The target is an ABM domain-containing protein from Actinomycetes, with this sequence: MIRTILTFTPDPAAIEEIERIYAAGDVLAYSLEQTRALASELAVDIDDPEHPEIVVTALWPDEAAYQEWLDHPRRAAAAPGLPELVGPVGAARRYEVRQRVVKAEDQSVRHDV

The starting design was a 63-residue minibinder: SEEEKAEAKLAVWMIEDMADYVKRAKRNGITDPKEVMEYLKLLINYYAKNYEENLEKAKKALQ

In silico complex, binder last:
Amino acid sequence: MIRTILTFTPDPAAIEEIERIYAAGDVLAYSLEQTRALASELAVDIDDPEHPEIVVTALWPDEAAYQEWLDHPRRAAAAPGLPELVGPVGAARRYEVRQRVVKAEDQSVRHDV
Amino acid sequence: SEEEKAEAKLAVWMIEDMADYVKRAKRNGITDPKEVMEYLKLLINYYAKNYEENLEKAKKALQ
């Protein structure tokens, strides 16, 4: 199981437009629909407003699933206008998931790895 | 020709992306026609700006 973290360090003024592009194109849902991705999130830094980070994270069953997304011929079209705000969108940093724990609706805790 | 097939495939991708966006926008409650059209402009501009790169991708997809 692989977690990917794609990090942007945009100008603070660009954050709302970056979020708008992801929301308008429903980019995360598109990725999940087109691939074997399990979950994805976009999160905005709350600690450093002068040099904010935006992270786009995703969970994949394996490296091949992530590679299929990177090689997807219409990946860049899912977020049109994004490279103008953050530069060329490349590959995320990849992490092998060694431990994963989730809480169910009944408040029970489940080890998922 | 192979070039013409690749150009046709690229045109189909652009139309599919536009249709997919409209469907996803409606699903997410984005109903303002002006907002939808502004996003479609971004999509058209993406395909215009990246024509050669996307044509190469279309050629590879036909192999």

The site combines a patch of small residues (A24, G25, A76, A77, P73 and P80) with charged side chains such as D26, E33, R74 and E84. The binder met it with two helices joined by a loop. From the first helix, E16, D17 and D20 formed salt bridges with target R74, while the second helix contributed mainly leucines and tyrosines. Every structure and binding outcome here was computed, and nothing was measured.

Each design was built on the best one so far, called the baseline, and compared with it. The first was R27K/L43F/Y46V. In the binder's first helix, R27 had formed salt bridges with target D26 and E33. In the second, L43 had rested against target A77 and P80, and Y46 against A76 and A77. Together, these substitutions tended to worsen predicted binding. No reliable bound arrangement emerged, so the effect of shortening the basic side chain could not be separated from that of reshaping the packing surface.

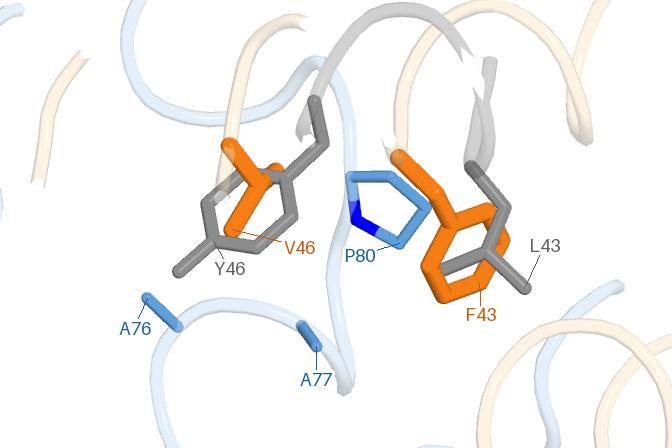
L43F and Y46V near target A76, A77 and P80, with old side chains in gray, new ones in orange and target residues in blue. Only one of the repeated predictions is pictured each time, with dashes for its possible hydrogen bonds; some don't hold up in repeat predictions, and the text doesn't count them.

R27Y/L43I replaced the same arginine, the partner of target D26 and E33, and the leucine over target A77 and P80. The predicted verdict was unfavorable, and the binder's placement was uncertain. Tyrosine cannot form salt bridges, and isoleucine suits a helix less well than leucine, so either could have contributed.

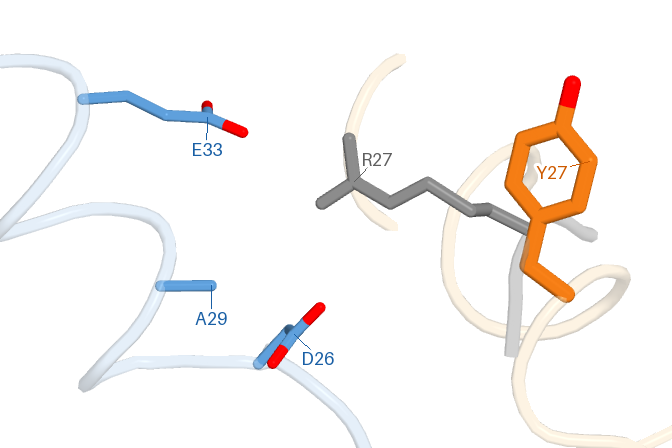
R27Y beside target D26, A29 and E33.

In D17L/Y39F/K57P, the binder gave up an aspartate paired with target R74, a tyrosine touching target A24, G25 and P80, and a lysine against target P73. Predicted affinity declined, and there was no dependable model of the complex. Losing a charge pair and putting proline into the second helix were both plausible costs.

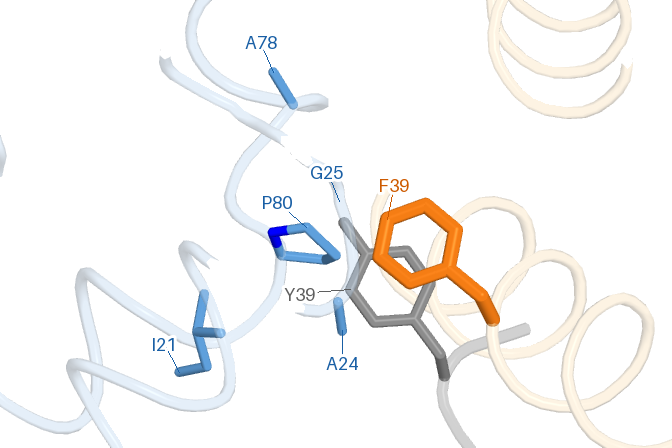
Y39F among target I21, A24, G25 and P80.

E16Q/R27Q/I30L neutralized the binder's E16, paired with target R74, and R27, paired with target D26 and E33. It also changed the loop residue lying on target A24. Modelled binding deteriorated. The new contacts could not be trusted, but glutamine offers only hydrogen bonds where the old residues supplied complementary charges.

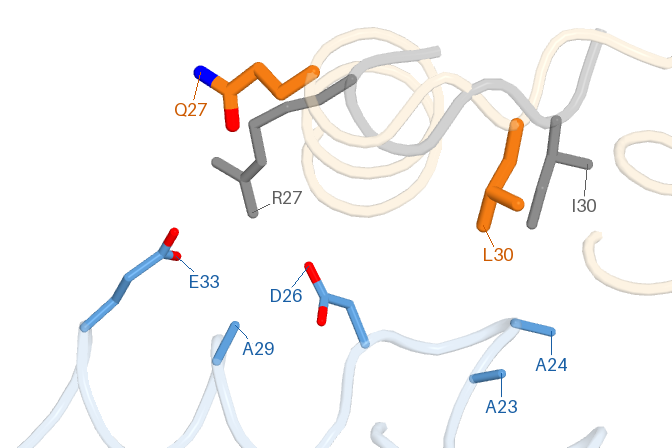
R27Q and I30L with target A23, A24, D26 and E33.

Y21N changed a single first-helix residue, whose ring had covered target A24 and G25. It is worth a look because it impaired predicted binding by itself, leaving no convincing pose. Alanine and glycine leave the target's backbone accessible to a broad ring, and a small, polar asparagine probably covers that surface poorly.

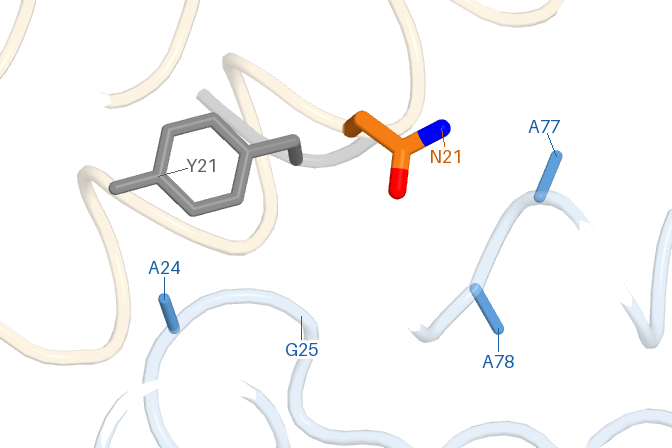
Y21N near target A24, G25, A77 and A78.

K57L, still on the starting design, replaced the second-helix lysine that touched target P73. Carrying it, the binder was predicted to bind more strongly, and this became the baseline. L57 kept the contact, plausibly offering a better nonpolar match for the proline ring. Elsewhere, binder Y21 gained a hydrogen bond to the backbone of target A78, while binder A25 and N28 settled against target A24 and A23, respectively.

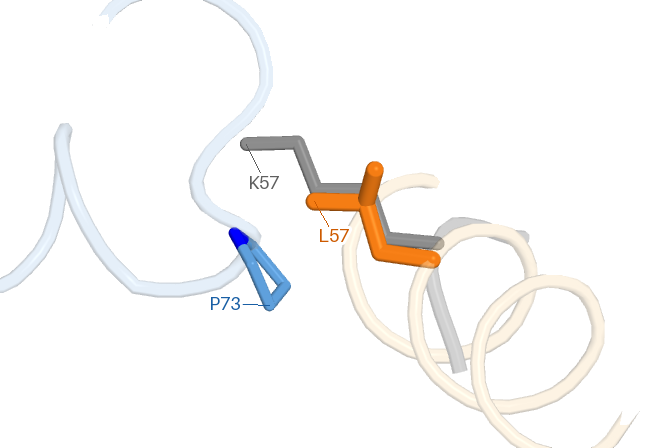
K57L next to target P73.

Consider A25W/R27N. Binder A25 had nestled against target A24, with a hydrogen bond between their backbones, and R27 had bridged target D26 and E33. The pair made predicted binding far worse, with no credible docking. Tryptophan may have crowded a close approach, while asparagine lacked arginine's reach and charge.

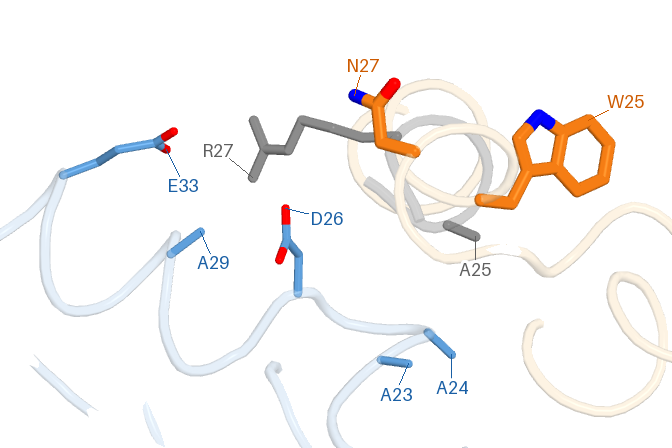
A25W and R27N beside target A23, A24, D26 and E33.

Y39F, now alone, removed the hydroxyl from the second-helix ring that lay against target A24 and P80. The computed verdict was neutral, and the substitution was not kept. F39 contacted target R20, I21 and A24, while binder N28 lost a hydrogen bond to target D26 and L42 lost touch with target G81. Gains and losses may have roughly cancelled.

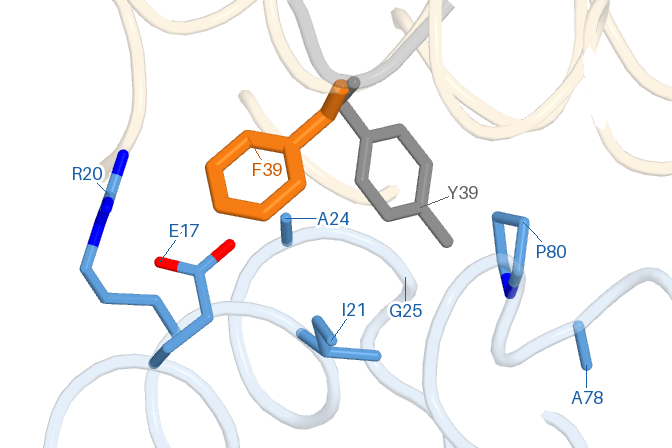
Y39F with target R20, I21, A24 and P80.

A19P/Y39F repeated that change to the tyrosine over target A24 and P80, adding proline at a first-helix position with no persistent target contact. Predicted affinity improved, and both substitutions entered the baseline. F39 again met target R20, I21 and A24, and P19 found no regular partner. Since Y39F alone was neutral, the proline appears to have made the difference. The contacts do not explain why, and proline usually disrupts helices.

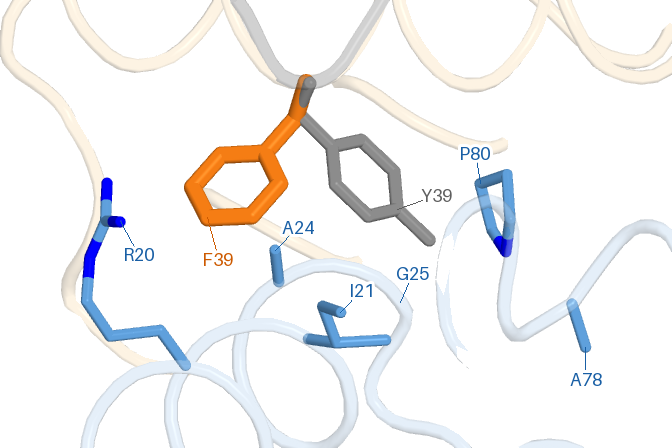
Y39F amid target R20, I21, A24 and G25.

F39Y/Y46W/L57K restored two original residues and enlarged the binder's ring over target A76 and A77. F39 had been touching target R20, I21 and A24, and L57 target P73. Expected binding deteriorated sharply, and the pose became unreliable. Undoing K57L probably hurt, and tryptophan may have been too bulky at position 46.

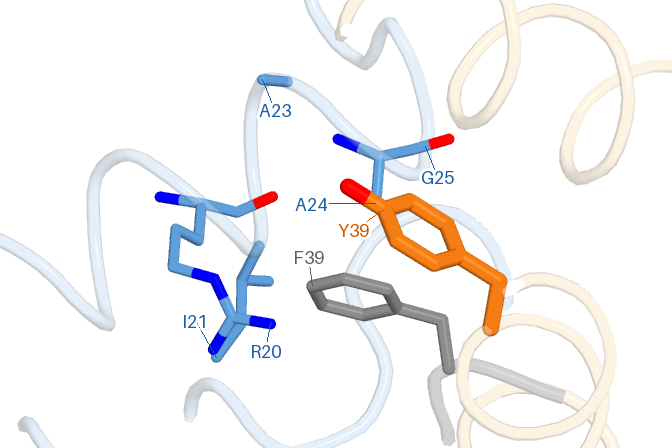
F39Y, overlaid on the earlier design's pose, near target R20, I21 and A24.

N28Y replaced a first-helix asparagine that touched target A23 and hydrogen-bonded to its backbone and to target D26. This substitution severely impaired predicted binding. With no trustworthy complex to inspect, a reasonable guess is that the rigid ring could not fit where the compact amide had made its polar contacts.

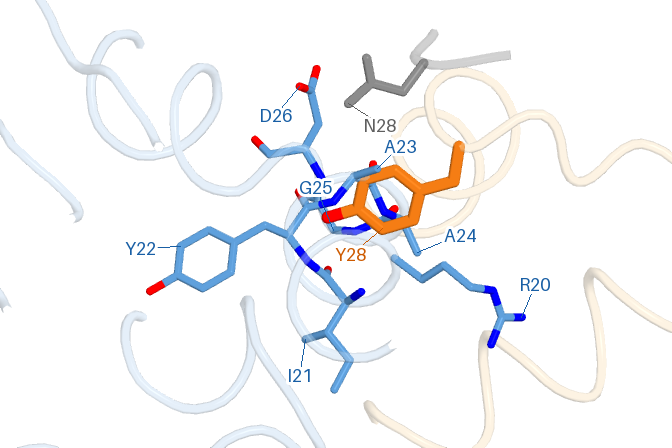
N28Y, superimposed on the earlier design's pose, beside target A23, A24 and D26.

F39R put a positive charge where the binder's ring had leaned on target R20, I21 and A24. With it, the design was a stronger predicted binder and became the baseline. R39 formed a salt bridge with target E17 while still touching R20 and A24, and binder I30 also reached target R20. The new charge pair apparently outweighed any repulsion from that nearby target arginine.

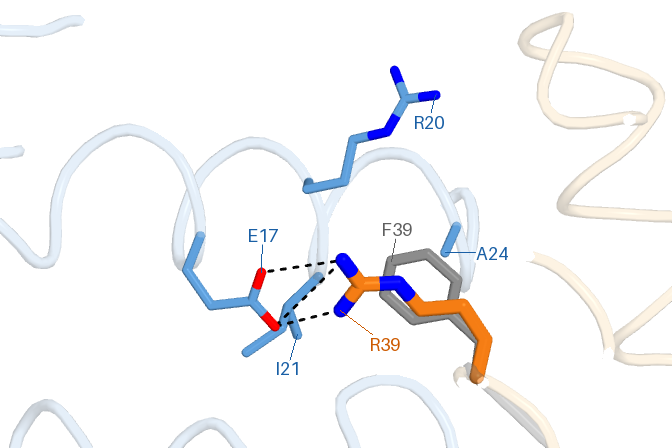
F39R with target E17, R20, I21 and A24.

Next, consider A25M/K26E/N28R in the first helix. A25 had sat against target A24, K26 had no lasting target contact, and N28 had hydrogen-bonded to target A23 and D26. The combination improved predicted binding and was carried forward. M25 preserved alanine's packing and backbone hydrogen bond, and E26 stayed unengaged. R28 lay along target A23 and formed a salt bridge with D26, against which binder R27 now also packed. That added charge pair is a plausible explanation, although none of these substitutions was tested alone.

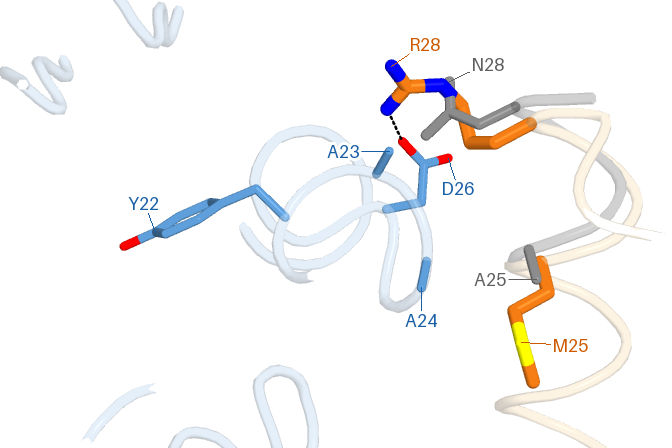
A25M and N28R near target Y22, A23, A24 and D26.

M25L/I30M/R39S altered the methionine on target A24, the loop isoleucine on target R20, A23 and A24, and the arginine paired with target E17. The predicted verdict was strongly unfavorable. L25 lacked the backbone hydrogen bond, M30 no longer touched target R20, and S39 hydrogen-bonded to R20 but left E17 behind. Salt bridges from binder D20 to target R74 and from binder E35 to target R20 also disappeared, suggesting a widespread loosening.

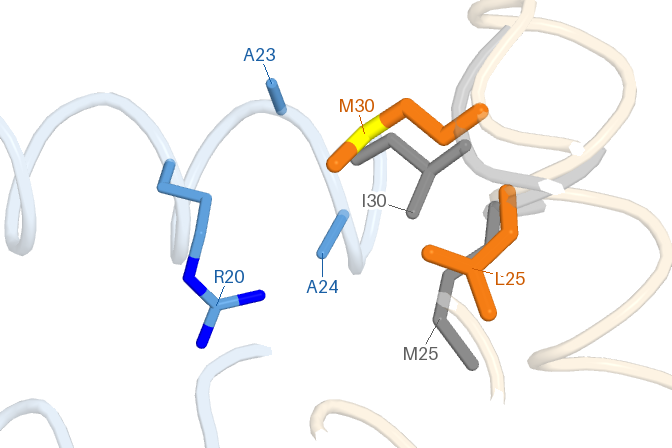
M25L and I30M beside target R20, A23 and A24.

Y46R exchanged the binder's ring over target A76 and A77 for a flexible, charged side chain. Computed affinity fell steeply, and the binder could not be placed with confidence. Those alanines offer methyl groups and no negative charge, which probably suits an aromatic face much better than arginine.

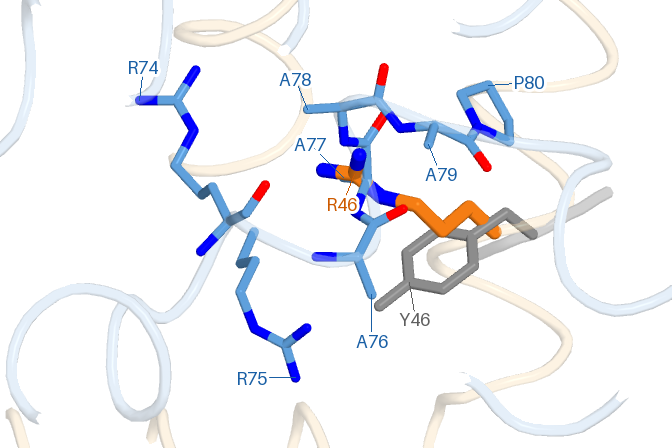
Y46R, laid onto the earlier design's pose, near target R74, A76, A77 and P80.

E35R/L42F/Y46F changed the second helix, where E35 had paired with target R20, L42 had touched target P80, and Y46 had covered target A76 and A77. Modelled binding deteriorated greatly. The binder shifted, bringing both phenylalanines against target Y30, though F46 still touched A77. R35 had no stable partner, and binder I30 and R39 lost their packing against target R20. Charge reversal beside R20 and extra bulk at position 42 could each have driven the move.

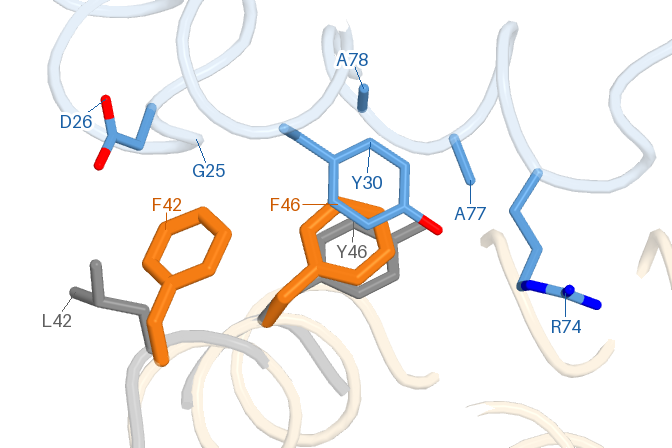
L42F and Y46F near target Y30 and A77, with the old binder laid onto the new pose.

Y21T shrank the binder side chain spanning target A24, G25 and P80. It deserves attention because it greatly impaired predicted binding. T21 only grazed target A24, and binder M25 lost its backbone hydrogen bond there. New hydrogen bonds from binder R39 to the backbones of target I21 and A78 did not compensate. As with Y21N, a small side chain seemed unable to replace the ring's coverage.

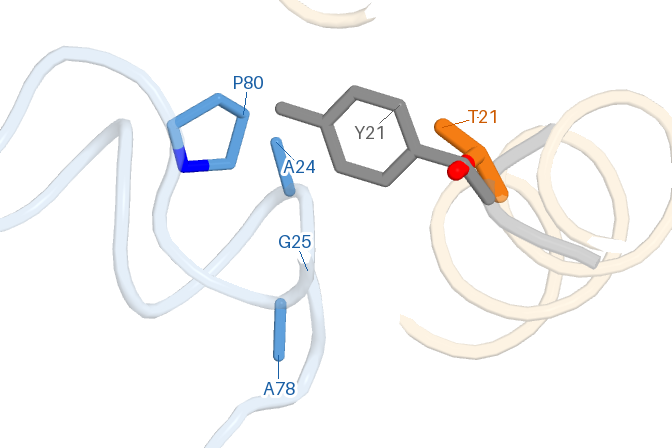
Y21T with target A24, G25, A78 and P80.

Y21F/R27K/E35Y removed the hydroxyl from that ring over target A24, G25 and P80. It also replaced R27, paired with target D26 and E33, and E35, paired with target R20. Carrying these, the binder was predicted to be far weaker than the baseline. F21 kept the ring's contacts, but K27 reached only E33, and Y35 merely rested on R20. Binder W13 also lost target R74, and R39 drew away from target R20. The missing salt bridges look a likelier cause than the missing hydroxyl.

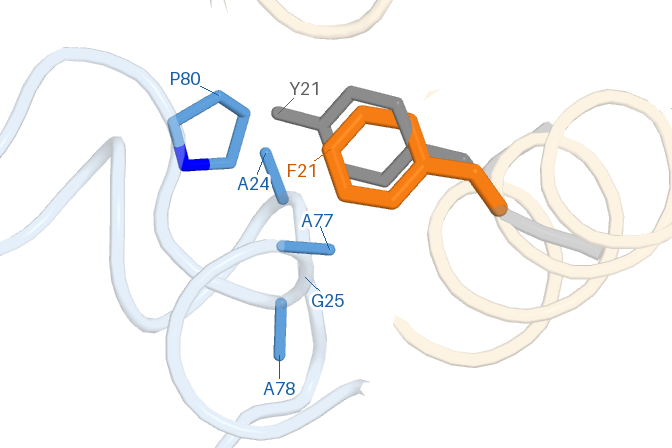
Y21F beside target A24, G25 and P80.

Now consider M25A/R39K/L42M. Binder M25 had contacted target A24, R39 had engaged target E17 and R20, and L42 had lain on target P80. These substitutions worsened predicted binding. A25 retained methionine's contacts, K39 kept the E17 salt bridge but touched target A24 instead of R20, and M42 reached target I21 as well as P80. With so much preserved, the contacts give no clear reason for the decline.

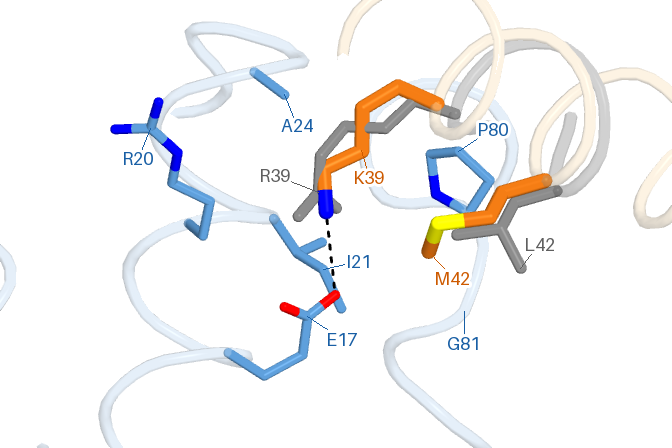
R39K and L42M among target E17, R20, I21, A24 and P80.

The best design was therefore the baseline established by A25M/K26E/N28R. It carried A19P/A25M/K26E/N28R/Y39R/K57L relative to the start, had a confidently modelled interface, and was predicted to bind far better.

Its sequence was: SEEEKAEAKLAVWMIEDMPDYVKRMERRGITDPKEVMERLKLLINYYAKNYEENLELAKKALQ

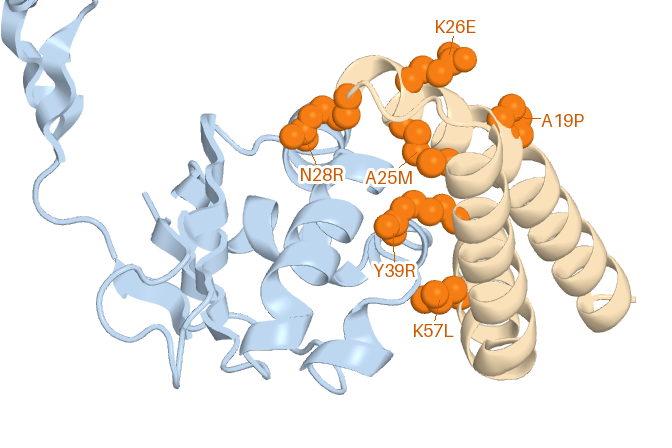
The whole final complex, with the target in pale blue, the binder in pale orange and side chains that differ from the start as orange spheres.

Against this target, the predictions favor aromatic side chains over the small-residue patch: binder Y21 on target A24, G25 and P80, and Y46 on target A76 and A77. Nonpolar neighbors complete that surface, with L42 and L43 at target P80, I30 at target A23 and A24, and W13 and L57 at target P73. At position 57, leucine is preferred to lysine.

Around the patch, they favor matched charges: binder arginines at 27 and 28 for target D26 and E33, arginine at 39 for target E17, glutamate at 35 for target R20, and acidic residues at 16, 17 and 20 for target R74. Of these, only R39 was tested by a single substitution. Proline at 19 was also favored, though without an explanation that would transfer to another binder.

The predictions argue against small polar residues at binder position 21, arginine at 46 and tyrosine at 28. More tentatively, since these changes came in combinations, they also discourage shortening R27 and neutralizing or reversing the charges that pair with the target.